# Interface changes in an antibody Fv against a DUF7367 domain-containing protein

The starting design was an antibody Fv seated against helices and an adjoining loop of a DUF7367 domain-containing protein. All structures and effects described here were predicted, and none was measured.

Target sequence: MILDDGTLVNLENVAECIKQNGERHLTEHGGSPDDPYHIKFKQAIDYIVNCIETRQTIPMNLRTFALKVVYNRREKYTIKQMAKILNSIGTIKC

Starting design: VH: EVQLVQSGAEVKKPGSSVKVSCKASGYTKDYSMFSWVRQAPGQGLEWMGEIFSFPGLTYYAQKFQGRVTITADESTSTAYMELSSLRSEDTAVYYCARFESKKGRTYYWGQGTLVTVSS VL: NFMLTQPHSVSESPGKTVTISCTRSSGTISKFSRQWYQQRPGSAPTTVIYRKDKRPSGVPDRFSGSIDSSSNSASLTISGLKTEDEADYYCQSLDYSNGGDVFGGGTKLTVL

Numbering is sequential along each chain; binder residues carry VH or VL, and unprefixed residues belong to the target. CDR-H2 lay against Y37, F41, L62 and F65. VH E50 and VL D101 formed salt bridges with K40, while VL R51 paired with D34 and VH R105 with D35. Each mutant was compared with the baseline, the best design up to that point.

## Mutant 1

VH Y31→I with VL R51→Y left predicted binding about the same, so the baseline stood. Isoleucine retained H25 and added Y37, while tyrosine still touched D34 but lost the salt bridge and I39. Gain and loss may have cancelled.

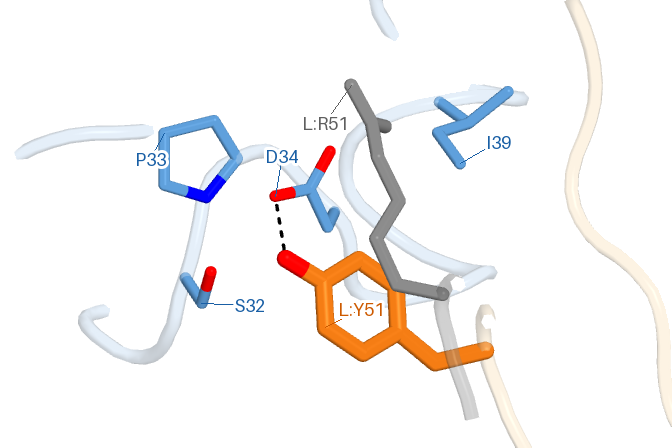
VL R51→Y near D34 and I39, with the old side chain gray, the new orange and target residues blue. Each close-up shows one of several predicted models, with close polar atoms joined by dashes; the text goes by what most predictions agree on, which may be fewer bonds.

## Mutant 2

VH F99→G with VL D101→S was expected to hurt and was dropped. The changes removed a ring resting on D35 and P36 and a charge paired with K40. The mutant could not be placed reliably, leaving its contacts unknown.

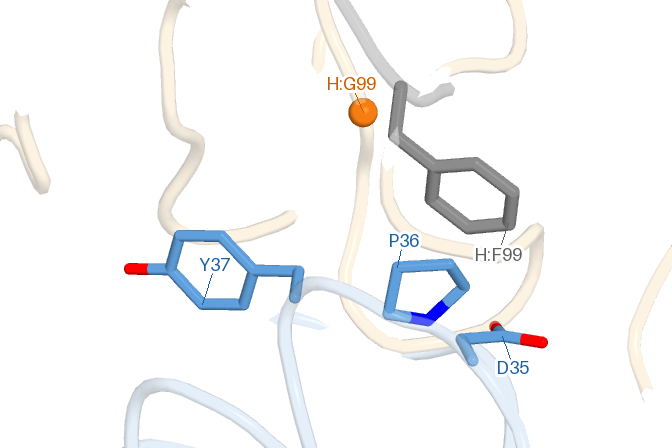
VH F99→G near D35, P36 and Y37, with the mutant overlaid on the baseline pose.

## Mutant 3

The VH F52→M mutant was predicted to bind far better and became the baseline. Methionine touched Y37, K40 and F41, as phenylalanine had. Elsewhere, Y37 gained packing from VH Y31 and a backbone hydrogen bond from VH F54, and VH R105 paired with D34. The flexible side chain may have let the loops settle closer.

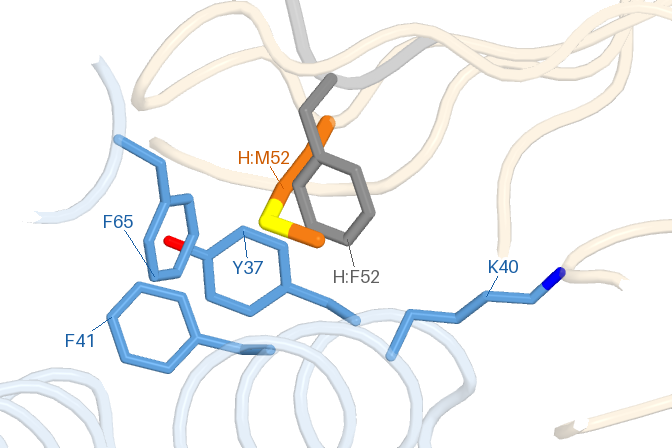
VH F52→M among Y37, K40, F41 and F65.

## Mutant 4

VH R105→G was expected to hurt and was not kept. Glycine lost the D34 salt bridge, VL R51 switched from D34 to D35, and VH L57 left N61. Removing positive charge beside this acidic loop was a plausible cause.

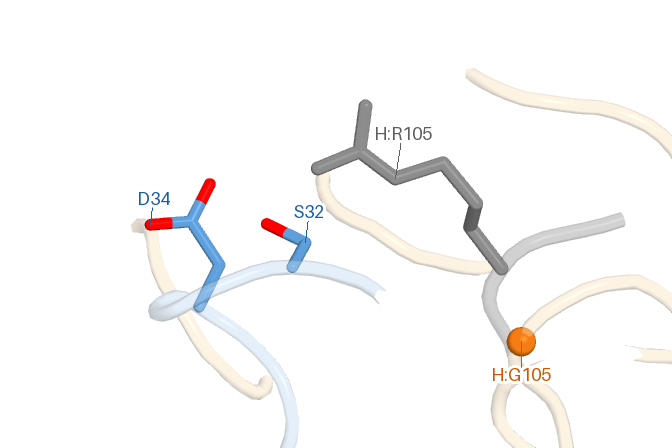
VH R105→G beside S32 and D34.

## Mutant 5

With VH P55→E and VH K102→G, the Fv was predicted to bind worse, and the baseline remained. Glutamate retained F65 but exchanged K68 contacts for packing and hydrogen bonding with Y37; glycine lost a marginal G30 contact. VL R51 gained a D35 salt bridge, but backbone hydrogen bonds from VH Y31 to H29 and VH F54 to Y37 disappeared. Either change could have been responsible.

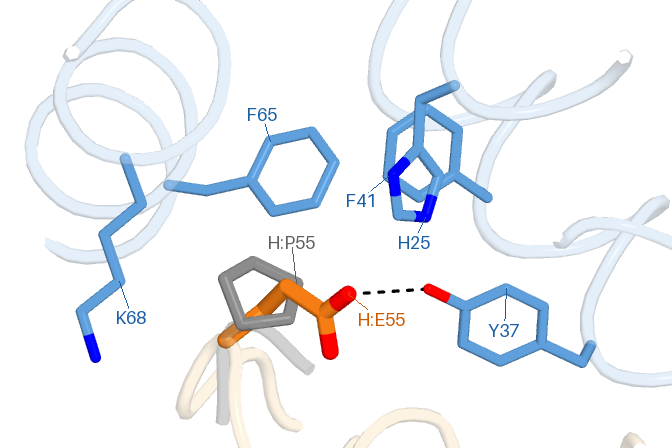
VH P55→E near Y37, F65 and K68.

## Mutant 6

Together, VH F54→Y, VH S101→R and VL D95→P were expected to help, and all were carried forward. Tyrosine replaced packing against K68 with a hydrogen bond to its backbone. Where serine had only grazed the target, arginine paired with D35, lay against G31 and bonded to the H29 backbone, although VH Y31 lost its H29 bond. Proline newly brushed K40 and Q43. The added polar contacts could explain the gain, but no change was isolated.

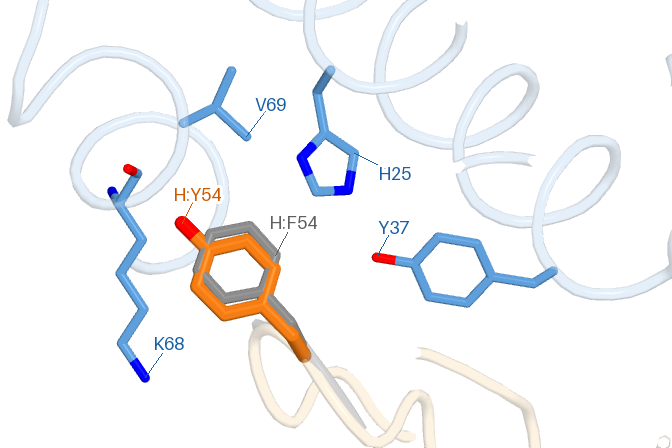
VH F54→Y near H25, Y37 and K68.

## Mutant 7

The VH M52→I mutant was predicted to bind worse and was discarded. Isoleucine kept Y37 and K40 but lost F41, while VH M33 left Y37 and VH R101 left G31. Since phenylalanine had also fared worse, this site appeared to favor a long, unbranched side chain.

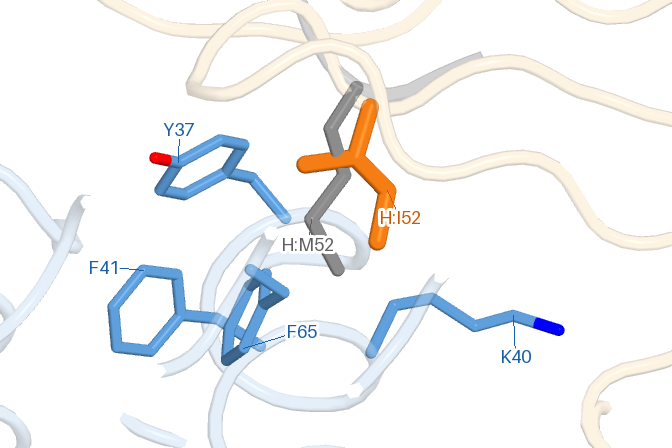
VH M52→I among Y37, K40, F41 and F65.

## Mutant 8

Combining VH Y54→S, VH Y107→V and VL G99→N was expected to hurt, so none was retained. Serine preserved only the backbone bond to Y37, losing H25 and K68. Valine no longer reached P36, and asparagine lacked glycine's backbone bond to K40. These losses may have outweighed a new VH R105 salt bridge with D35.

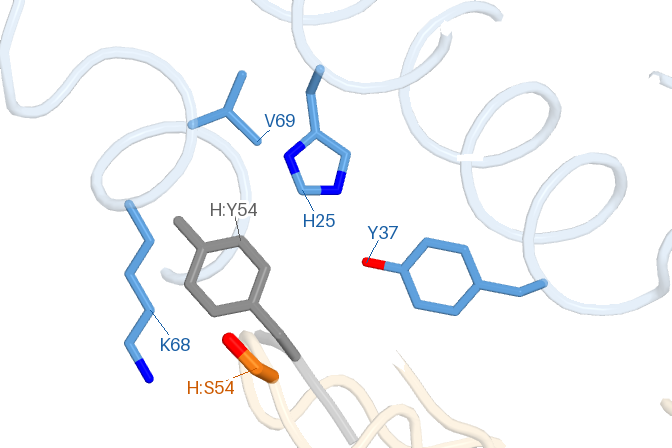
VH Y54→S near H25, Y37 and K68.

## Mutant 9

An Fv carrying VH R101→M and VL D101→W was predicted to bind worse and was set aside. Methionine lay against G30 and G31 without arginine's bonds to H29 and D35, and tryptophan lost the K40 salt bridge. Lost charge pairing may have contributed, although VH R105 took over D35.

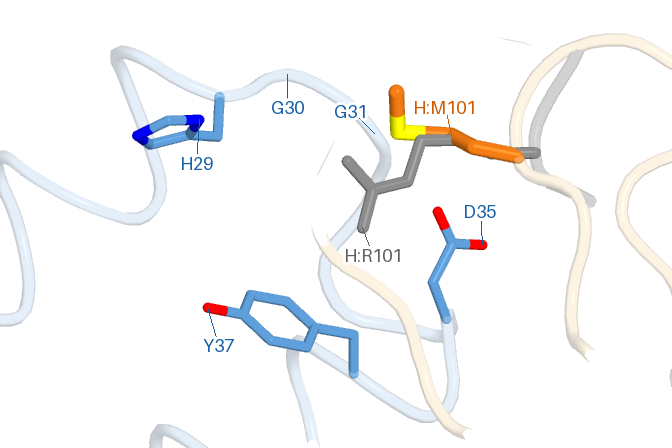
VH R101→M beside H29, G30, G31 and D35.

## Mutant 10

VH S32→A with VH R105→K was expected to make little difference, and the baseline stayed. Alanine grazed Y37 as serine had, while lysine lost arginine's hydrogen bond to target S32. Unlike glycine earlier, lysine preserved the positive charge, perhaps explaining the tolerance.

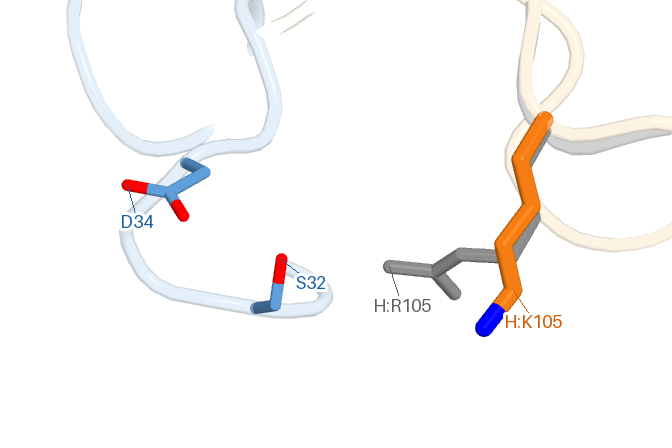
VH R105→K beside target S32 and D34.

## Mutant 11

VH L57→Q and VL G99→K were together predicted to be neutral and were not adopted. Glutamine kept N61 and F65 but lost L62; lysine maintained the backbone bond to K40. New contacts of VH Y54 with F41, VH R101 with G30 and VH R105 with D35 may have compensated.

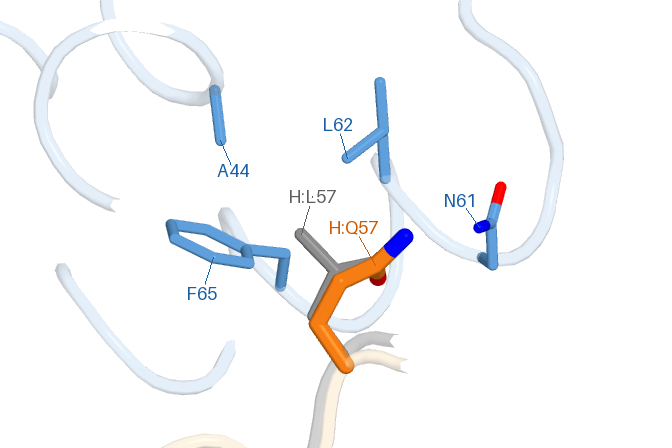
VH L57→Q near N61, L62 and F65.

## Mutant 12

The combination of VH K29→S, VH M33→L and VL L94→F was expected to hurt and was dropped. VH position 29 stayed off the interface, VH L33 lost Y37, and VL F94 settled against P36 and I39, where leucine had only brushed the target. VH R101 left G31 and D35, and VH R105 left S32, suggesting that altered packing disturbed CDR-H3.

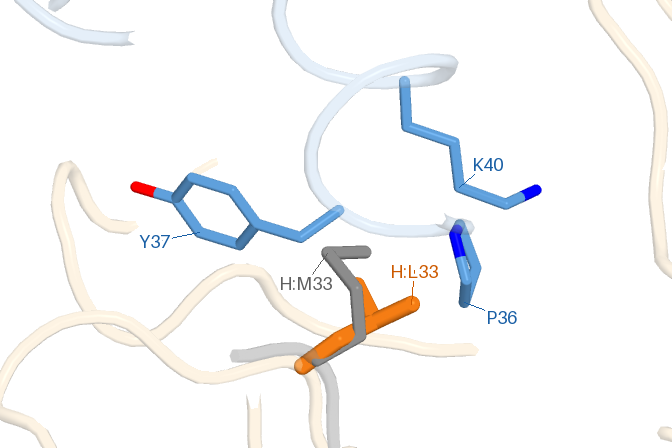
VH M33→L near P36, Y37 and K40.

## Mutant 13

With VH P55→E, VH R101→S and VL D101→W, predicted binding was about level, leaving the baseline in place. Glutamate traded K68 for Y37 and VH R105 paired with D35, but serine and tryptophan made no lasting contacts, and VH Y54 lost H25, Y37 and K68. The contacts did not explain why such losses were tolerated.

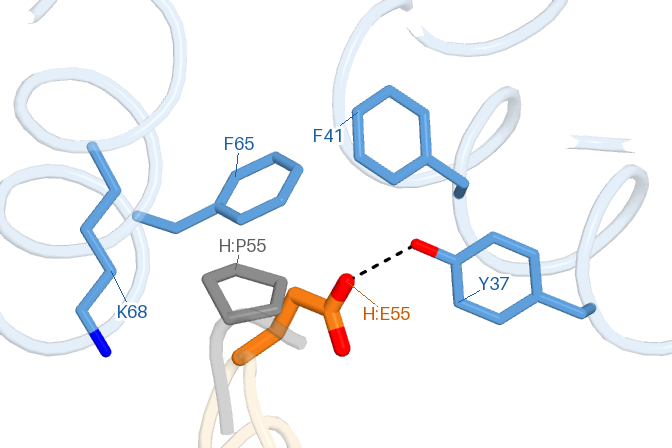
VH P55→E near Y37, F41, F65 and K68.

## Mutant 14

The mutant carrying VH P55→E and VL G99→L was predicted to bind better and became the baseline. Glutamate added packing and a hydrogen bond with Y37, retained F65 and this time kept the backbone bond to K68. VH R101 bonded to the G30 backbone and VH R105 paired with D35, while leucine lost glycine's K40 bond and VH Y54 lost its contacts. Given mutants 5 and 13, glutamate's value probably depended on the surrounding changes.

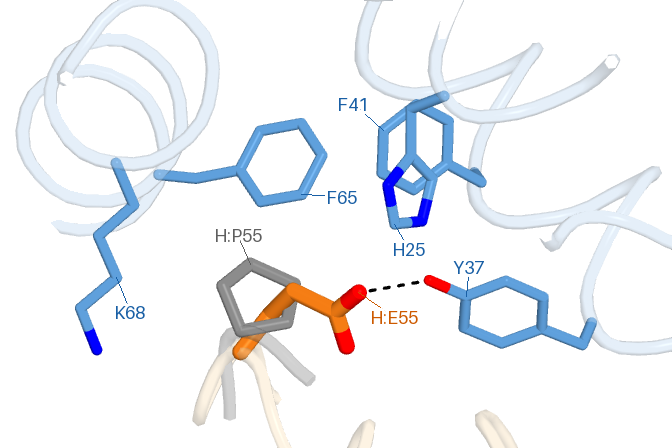
VH P55→E near H25, Y37, F65 and K68.

## Mutant 15

VH M33→L alone was expected neither to help nor to hurt and was not kept. Leucine, similarly hydrophobic, covered P36, Y37 and K40 as methionine had. This pointed to the accompanying changes as the trouble in mutant 12, although the baselines differed.

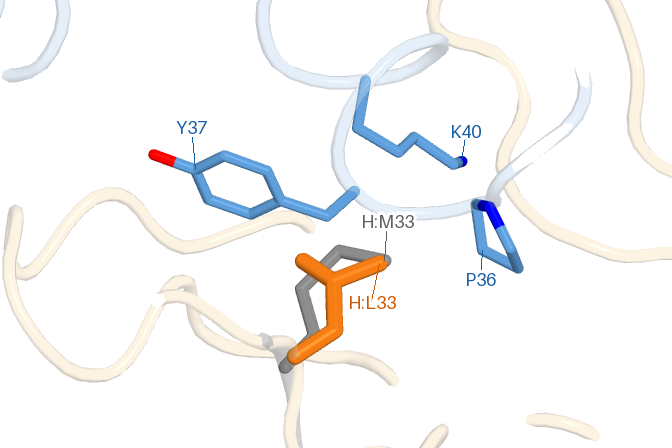
VH M33→L beside P36, Y37 and K40.

## Final design and target preferences

Mutant 14 was the best overall, carrying VH F52→M, VH F54→Y, VH P55→E, VH S101→R, VL D95→P and VL G99→L. It was predicted to bind far better than the starting design, with moderate confidence in the modelled interface.

Final design: VH: EVQLVQSGAEVKKPGSSVKVSCKASGYTKDYSMFSWVRQAPGQGLEWMGEIMSYEGLTYYAQKFQGRVTITADESTSTAYMELSSLRSEDTAVYYCARFERKKGRTYYWGQGTLVTVSS VL: NFMLTQPHSVSESPGKTVTISCTRSSGTISKFSRQWYQQRPGSAPTTVIYRKDKRPSGVPDRFSGSIDSSSNSASLTISGLKTEDEADYYCQSLPYSNLGDVFGGGTKLTVL

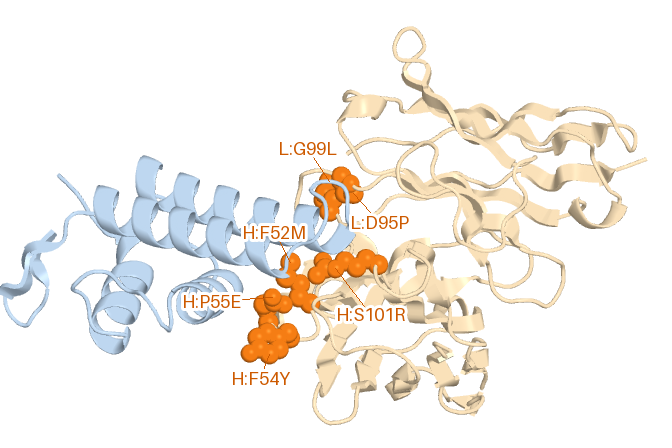
The final complex, with the target pale blue, the binder pale orange and side chains differing from the start as orange spheres.

The predictions favored hydrophobic cover over the target's helices. Clearest was methionine at VH 52, against Y37, K40 and F41. Around it lay methionine or leucine at VH 33, VH Y31 on H25, H29 and Y37, VH L57 on L62 and F65, and the aromatic VH F99 and VH Y107 on P36. VH E55 offered Y37 a hydrogen bond, though it accompanied a gain in only one combination.

The favored design also matched charges: VH E50 and VL D101 met K40, VL R51 and VH R105 met D34 and D35, and VH R101 bonded to the nearby backbone. The predictions argued against phenylalanine or isoleucine at VH 52 and glycine at VH 105. Less firmly, because those changes came in groups, they also disfavored shrinking the aromatic residues over P36.